# Shaping a minibinder against a MerR-like DNA binding protein

The target is a MerR-like DNA binding protein from Hyphomicrobiales, possibly a single domain of it. All structures and binding outcomes here are computed, not measured.

Target sequence: MKLTVTAVAHATGVPPALLMQWVSRGVVSYGEGDEPPAGQGIAAVFGRRRLTQVAITGALTRAGAMPGRAARLAFAFSDRENGVDEDGAFLRRTASELFSSRESFLVAAPTDPPVVVGVPPGTAHSRIVAAACNWTNPPGTLVLHLDPIVLAAFSRAASLH

Starting binder, 86 residues: MLREIKEKFEERGIQVLLLRPAKKGKPIKVLIIAENPDEETREFLEKLAKEFNGEIMTGKYGNRSEITVYIEAFAEEVLKFLEENS

Folding the sequences together gives this model.
């Protein structure tokens, strides 16, 4: 998957100028699957991982999160390959891929790094939060349902060819 | 005890993503990550994963790297390992 700034912006609902500002300020950085501008007249190319990171960052900033934090939270899904199930057991995952037979959630306690949690459909929200809780009692834990965000981004990107 | 375990990982520059308490007599679940680990940290994490038959993964992102380890082990054994390898 290779996308222009305009294609990523359309797919995620993030204005193109804002997306480029995030890149220039290091809120979102080029990484695996991306092609930074190589020279005069050569546009940047964004891969699948950047598409999902931008989609999640966009959703979180629309919900009031600061862009830097939002992008760091999104990185756990877009670029890392670890996750846990509802009991805290390890689930290996592929970066930027939703679980196939589980619903995917991003869980972030205020004092802890984010965790991707894969749970059976219909799992109670209290169990989802508990699956990602450390030994602390973290008021203000963020829980984000990833499936609708990621699927919408892929669907819109696909409609652009 | 779990705070002690978390603190000992953090003293080595290792972030704790999950440290799941367990019922008495059950193993705890530990998911940890080291960003841009030096050779000593990498060797420590490899030894930890081997000791507890855990999962270990390396990720690369441009000039940066990460090592992720997941183990299931009794808390006392994890703390002993951390103390003996400090």
């Amino acid at each position: 998957m290779k996308l222009t700034v305009t294609a990523v912006a359309h797919a995620t609902g993030v204005p193109p100028a804002l997306l480029m500002q995030w890149v220039s300020r290091g809120v979102v950085s080029y990484g695996e699957g991306d092609e930074p501008p190589a020279g005069q007249g050569i546009a940047a190319v964004f891969g699948r991982r950047r598409l999902t990171q931008v989609a999640i960052t966009g959703a979180l900033t629309r919900a009031g999160a600061m862009p830097g934090r939002a992008a760091r939270l999104a990185f756990a899904f877009s670029d890392r390959e670890n996750g846990v199930d509802e009991d805290g057991a390890f689930l290996r995952r592929t970066a930027s891929e939703l679980f196939s037979s589980r619903e995917s959630f991003l869980v972030a306690a205020p004092t802890d790094p984010p965790v991707v949690v894969g749970v059976p459909p219909g799992t109670a929200h209290s169990r989802i939060v508990a699956a990602a809780c450390n030994w602390t009692n973290p008021p203000g834990t963020l829980v984000l349902h990833l499936d609708p965000i990621v699927l919408a981004a892929f669907s819109r990107a696909a409609s652009l060819h | 005890m779990l705070r002690e375990i978390k603190e000992k990982f953090e003293e080595r520059g290792i972030q704790v993503l999950l440290l799941r308490p367990a019922k008495k007599g059950k193993p705890i679940k530990v998911l940890i990550i080291a960003e841009n680990p030096d050779e000593e940290t990498r060797e420590f994490l490899e030894k930890l994963a081997k000791e507890f038959n855990g999962e270990i993964m390396t990720g690369k992102y441009g000039n940066r790297s990460e090592i992720t380890v997941y183990i299931e082990a009794f808390a006392e054994e994890v703390l002993k390992f951390l103390e003996e390898n400090s």

The binder starts with its sheet against the target's Arg80–Arg92 stretch, where binder Glu55 pairs with target Arg92, and binder Glu35 and Glu66 with target Arg80. Its first helix reaches target Asp112 and Trp135. Each step substitutes binder residues in the parent, the best design so far.

## The sheet and first helix

Problem: What does K29S+T68Y do on strands 2 and 4?

Solution: It scores far below the parent, with no reliable binding pose. Binder Lys29 hydrogen-bonds to the backbone of target Asp87, which serine is probably too short to reach. Tyrosine may also crowd target Asn82, where Thr68 rests.

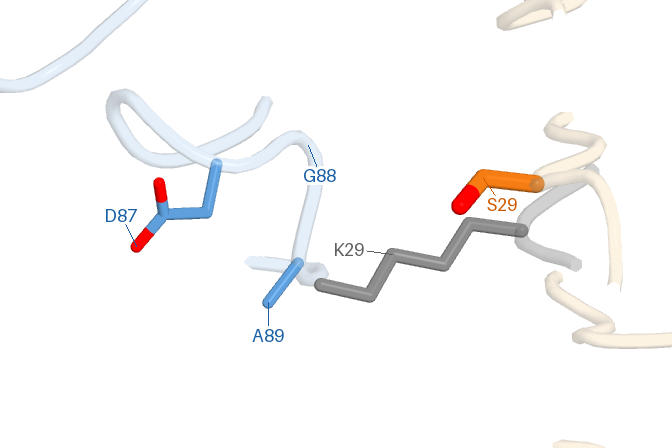
K29S near target Asp87, Gly88 and Ala89, with the old side chain gray, the new one orange and target residues blue. These views use one predicted model apiece and draw its polar contacts as dashes; the text follows the consensus of the predictions, so the two can differ.

Problem: How does K6I+E72K, on helix 1 and strand 4, fare?

Solution: It is expected to hurt badly. Binder Lys6 forms a salt bridge with target Asp112, whereas uncharged isoleucine only grazes target Thr136. Position 72 hardly participates either way, so the lost charge pair is the likelier cause.

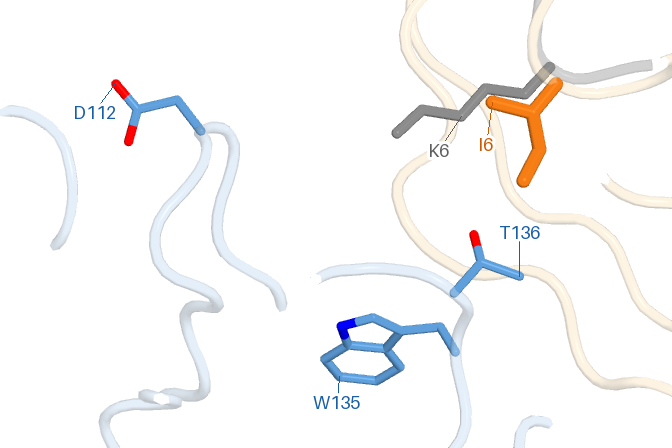
K6I beside target Asp112, Trp135 and Thr136.

Problem: What follows from K6N+L18A+E66I, across helix 1 and strands 1 and 4?

Solution: The set is predicted to be severely damaging, and the binder finds no dependable placement. It removes the charges that pair with target Asp112 and Arg80 and shortens the leucine lying against target Ala132. Any of these could matter.

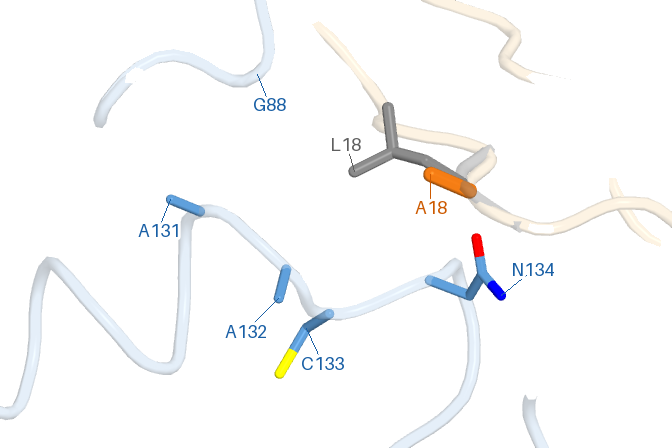
L18A overlaid on the parent's pose, near target Ala131, Ala132 and Asn134.

Problem: What about L2Y+L17S, on helix 1 and strand 1?

Solution: This is computed to be unfavorable. The binder's leucines lie against target Trp135 and Pro113, rings that suit nonpolar partners. The variant docks differently, with its Tyr2 disengaged and its Ser17 against target Phe75.

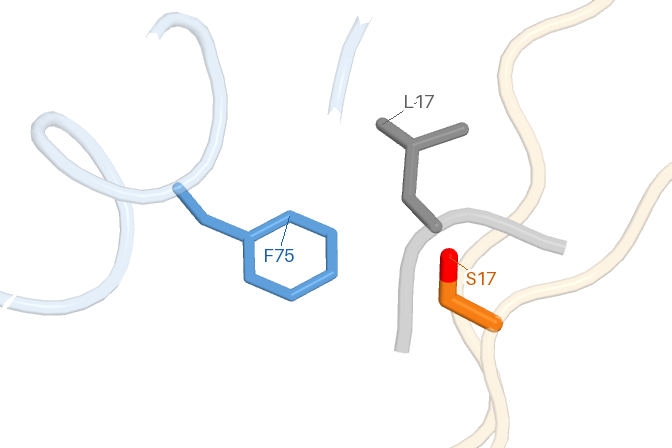
L17S near target Phe75, with the old binder overlaid on the new pose.

Problem: How does L17M+E55K, on strands 1 and 3, compare?

Solution: It scores below the parent. Binder Met17 extends beyond target Pro113 to Asp112, Val115 and Trp135, but the pose shifts and other packing on Trp135 is lost. Binder Lys55 still touches target Phe90, yet its positive charge cannot pair with target Arg92.

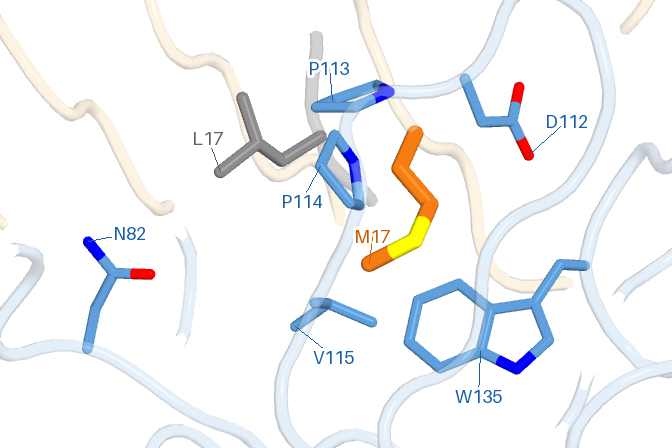
L17M among target Asp112, Pro113, Val115 and Trp135.

Problem: What is the effect of K29D+L31M+E55M, on strands 2 and 3?

Solution: It is computed to be highly unfavorable, leaving no trustworthy pose. Aspartate brings a like charge toward target Asp87, and Met55 cannot form the salt bridge to target Arg92. These seem likelier causes than the mild change at binder position 31, beside target Phe90.

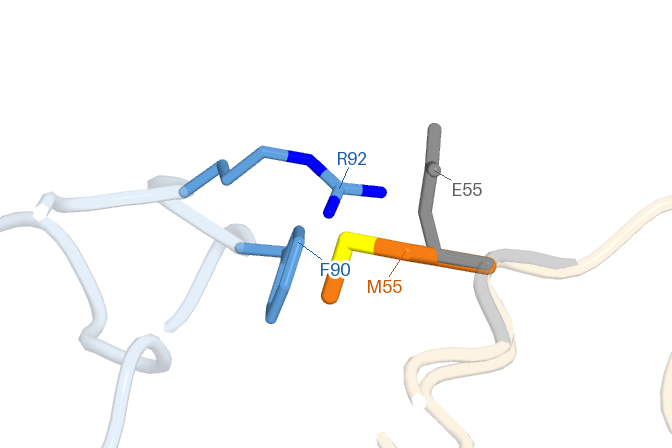
E55M overlaid on the parent's pose, beside target Phe90 and Arg92.

Problem: Where does L18V+I33V+I56M, on strands 1 to 3, lead?

Solution: It is predicted to be advantageous and becomes the parent. Binder position 18 trades target Ala132 for Val84 and Trp135, a nonpolar patch suited to valine. Binder Val33 eases away from target Arg80, which gains a hydrogen bond from binder Gln15. Position 56 makes no lasting contact before or after, and no single substitution can take the credit.

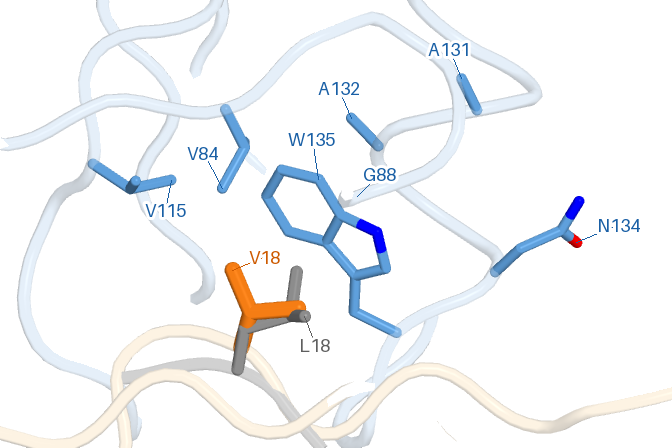
L18V near target Val84, Ala132 and Trp135.

## Around target Phe75 and the neighboring loops

Problem: What happens with Y61E+R64F, on strands 3 and 4?

Solution: The pair scores above the parent and is carried forward. Binder Tyr61 lies on target Phe75 and Asp79. In a shifted pose, Glu61 keeps Phe75, hydrogen-bonds to target Gln53 and the Ser29 backbone, and pairs with target Arg72, despite the like charge of nearby Asp79.

Binder Arg64 only brushes target Phe75, whereas Phe64 packs against it and Arg72. Both substitutions plausibly suit this mixed aromatic and positive surface, although binder Glu35 loses its salt bridge to target Arg80.

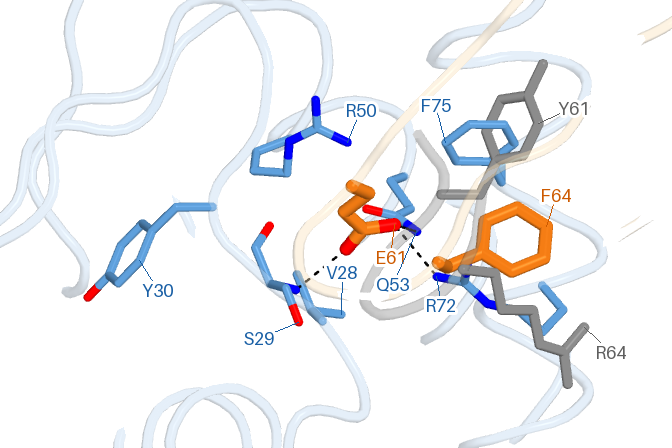
Y61E+R64F near target Ser29, Gln53, Arg72 and Phe75, with the old binder overlaid on the new pose.

Problem: How does E61A+E66R, on the same strands, turn out?

Solution: It is expected to hurt greatly, and no convincing pose emerges. Alanine cannot make binder Glu61's side-chain hydrogen bonds, while arginine at 66 replaces attraction to target Arg80 with probable repulsion.

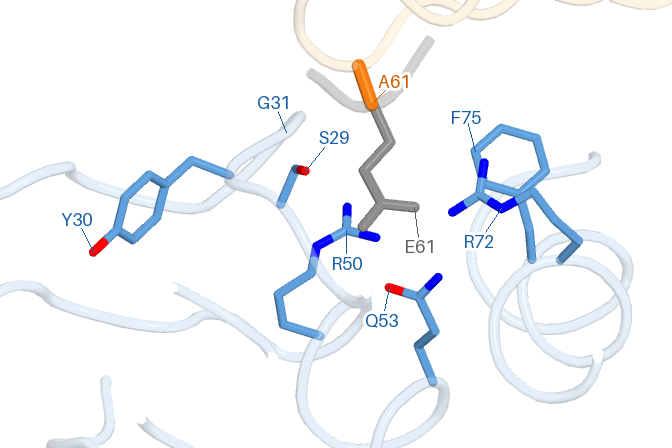
E61A overlaid on the parent's pose, near target Ser29, Gln53 and Arg72.

Problem: What comes of L17A+K29R, on strands 1 and 2?

Solution: This is expected to help, giving a new parent. Binder Ala17 keeps leucine's contact with target Pro113 and adds Asp112, perhaps because a small side chain allows a closer approach. Binder Arg29, long and positive like lysine, preserves the hydrogen bond to the target's Asp87 backbone and rests on Gly88 as well as Ala89.

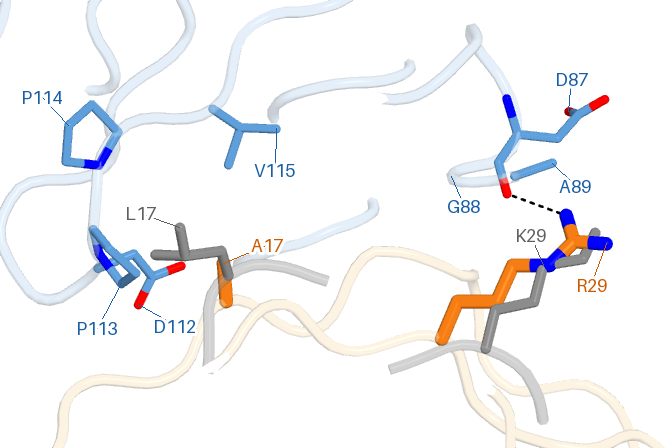
L17A+K29R beside target Asp87–Ala89 and Asp112–Val115.

Problem: How does E10D+K60R+Y70V, on helix 1 and strands 3 and 4, perform?

Solution: It is predicted to be damaging. Binder Tyr70 packs against target Val84 and Phe90 and hydrogen-bonds to the Gly88 and Phe90 backbone. The much smaller valine keeps none of this. That probably explains the decline, since binder positions 10 and 60 only skim the target.

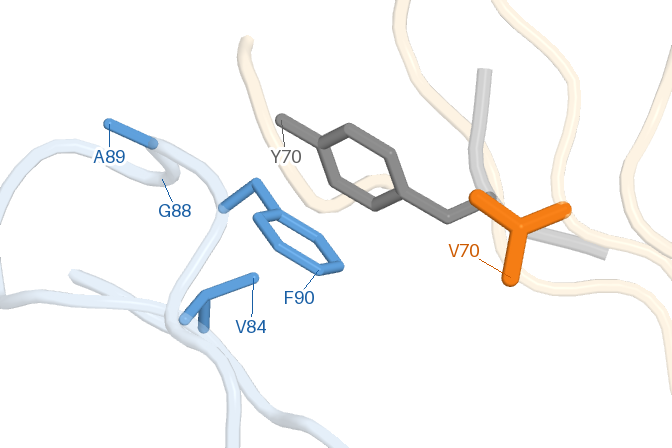
Y70V near target Val84, Gly88 and Phe90.

Problem: What does E61I+F64H do on strands 3 and 4?

Solution: It scores far below the parent. The binder docks differently, its Ile61 and His64 leaving target Phe75 for the area around Val84 and Gly88. Isoleucine's side chain cannot hydrogen-bond to target Ser29 or Gln53, and histidine is more polar than phenylalanine, so both may loosen the original site.

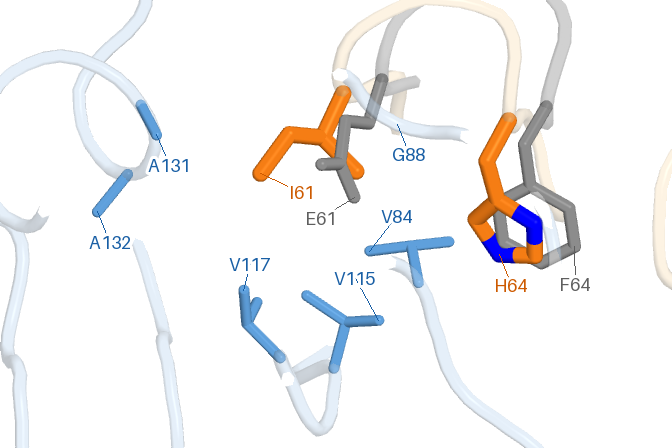
E61I+F64H near target Val84, Gly88 and Val115, with the old binder overlaid on the new pose.

## The face toward target Pro113 and Trp135

Problem: What is the result of Q15Y+E35S, on strands 1 and 2?

Solution: The pair is computed to be strongly unfavorable. Binder Gln15 sits against target Pro113, which the bulkier tyrosine only grazes. Serine drops Glu35's faint contact with target Arg72, and binder Thr68 loses a hydrogen bond to target Arg80. These modest changes do not fully explain so large a fall.

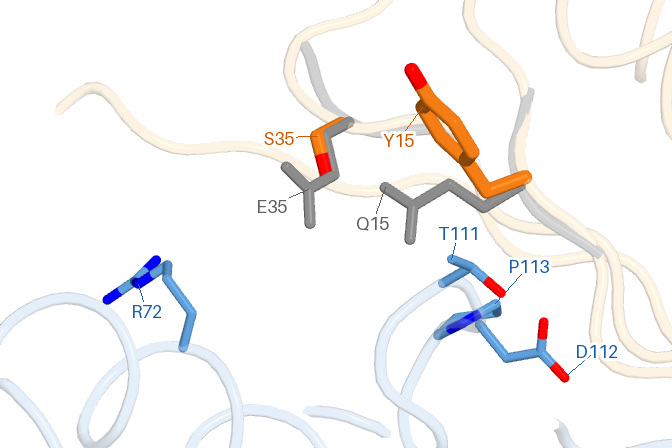
Q15Y+E35S near target Arg72, Thr111 and Pro113.

Problem: How does A17G+L31M, on the same strands, compare?

Solution: It is predicted to be tolerated, with little change, and the parent stays. Without alanine's methyl group, binder Gly17 only skims target Pro113, while binder position 31 moves from target Val115 to Asn82. Binder Val18 takes over Leu19's packing on target Val84 and Val115, which may compensate.

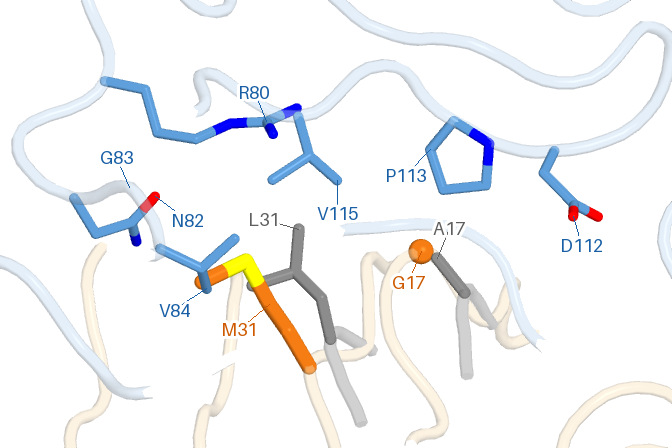
A17G+L31M near target Asn82, Pro113 and Val115.

Problem: What about P21K+E35V, in a loop and on strand 2?

Solution: It scores level with the parent and is not kept. Binder Pro21 and Lys21 both merely brush target Asn134, and Val35 gives up only a slight touch on target Arg72. Both positions appear peripheral in this pose.

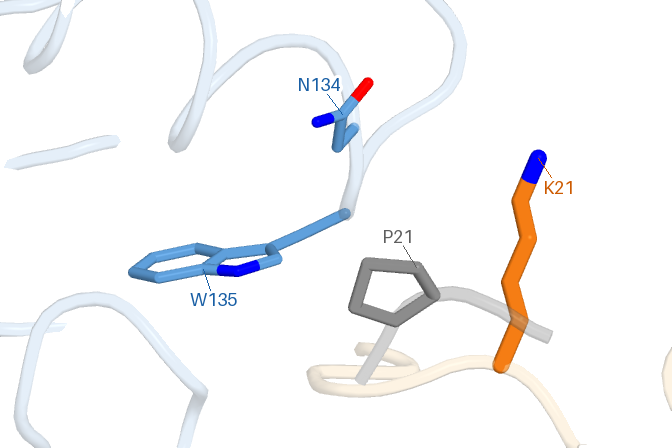
P21K beside target Asn134 and Trp135.

Problem: Where does L19Y+R29F, in that loop and on strand 2, lead?

Solution: It is expected to hurt. Binder Leu19 nestles among target Val84, Val115 and Trp135, with a backbone hydrogen bond to the last. Tyrosine still touches Trp135 but loses the valines and that bond. Binder Phe29 covers target Gly88 and Ala89, but its ring cannot hydrogen-bond to the Asp87 backbone.

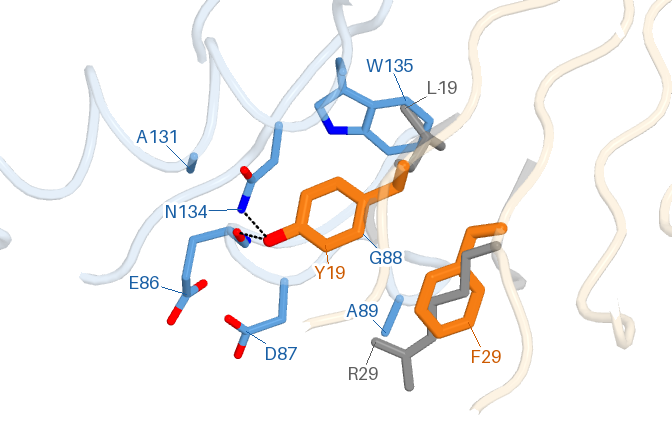
L19Y+R29F near target Asp87, Gly88, Ala89 and Trp135.

## The interface as a whole

The best design comes from step 10 and carries L17A+L18V+K29R+I33V+I56M+Y61E+R64F. It scores far above the start, with a confidently predicted interface.

Final sequence: MLREIKEKFEERGIQVAVLRPAKKGKPIRVLIVAENPDEETREFLEKLAKEFNGEMMTGKEGNFSEITVYIEAFAEEVLKFLEENS

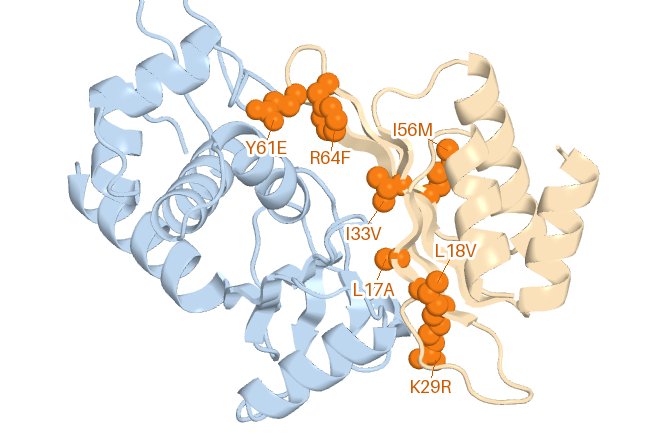
The final complex, with the target pale blue, the binder pale orange and side chains that differ from the start as orange spheres.

Because every step combines substitutions, preferences at single positions are inferences. The predictions favor complementary charges: binder Lys6 for target Asp112, Glu55 for target Arg92 and Glu66 for target Arg80. They also favor a long, positive hydrogen-bond donor at binder position 29, reaching the target's Asp87 backbone.

Around target Phe75, the preferred binder pair is glutamate at 61, bonding to target Ser29 and Gln53, and phenylalanine at 64 for packing. Elsewhere the models favor a small residue at 17 against target Pro113, leucine at 19 by target Trp135, and tyrosine at 70 over target Val84 and Phe90.

The predictions argue against neutralizing or reversing the paired charges, removing the polar groups at binder positions 29 and 61, shrinking 70, or putting tyrosine at 15 or 19.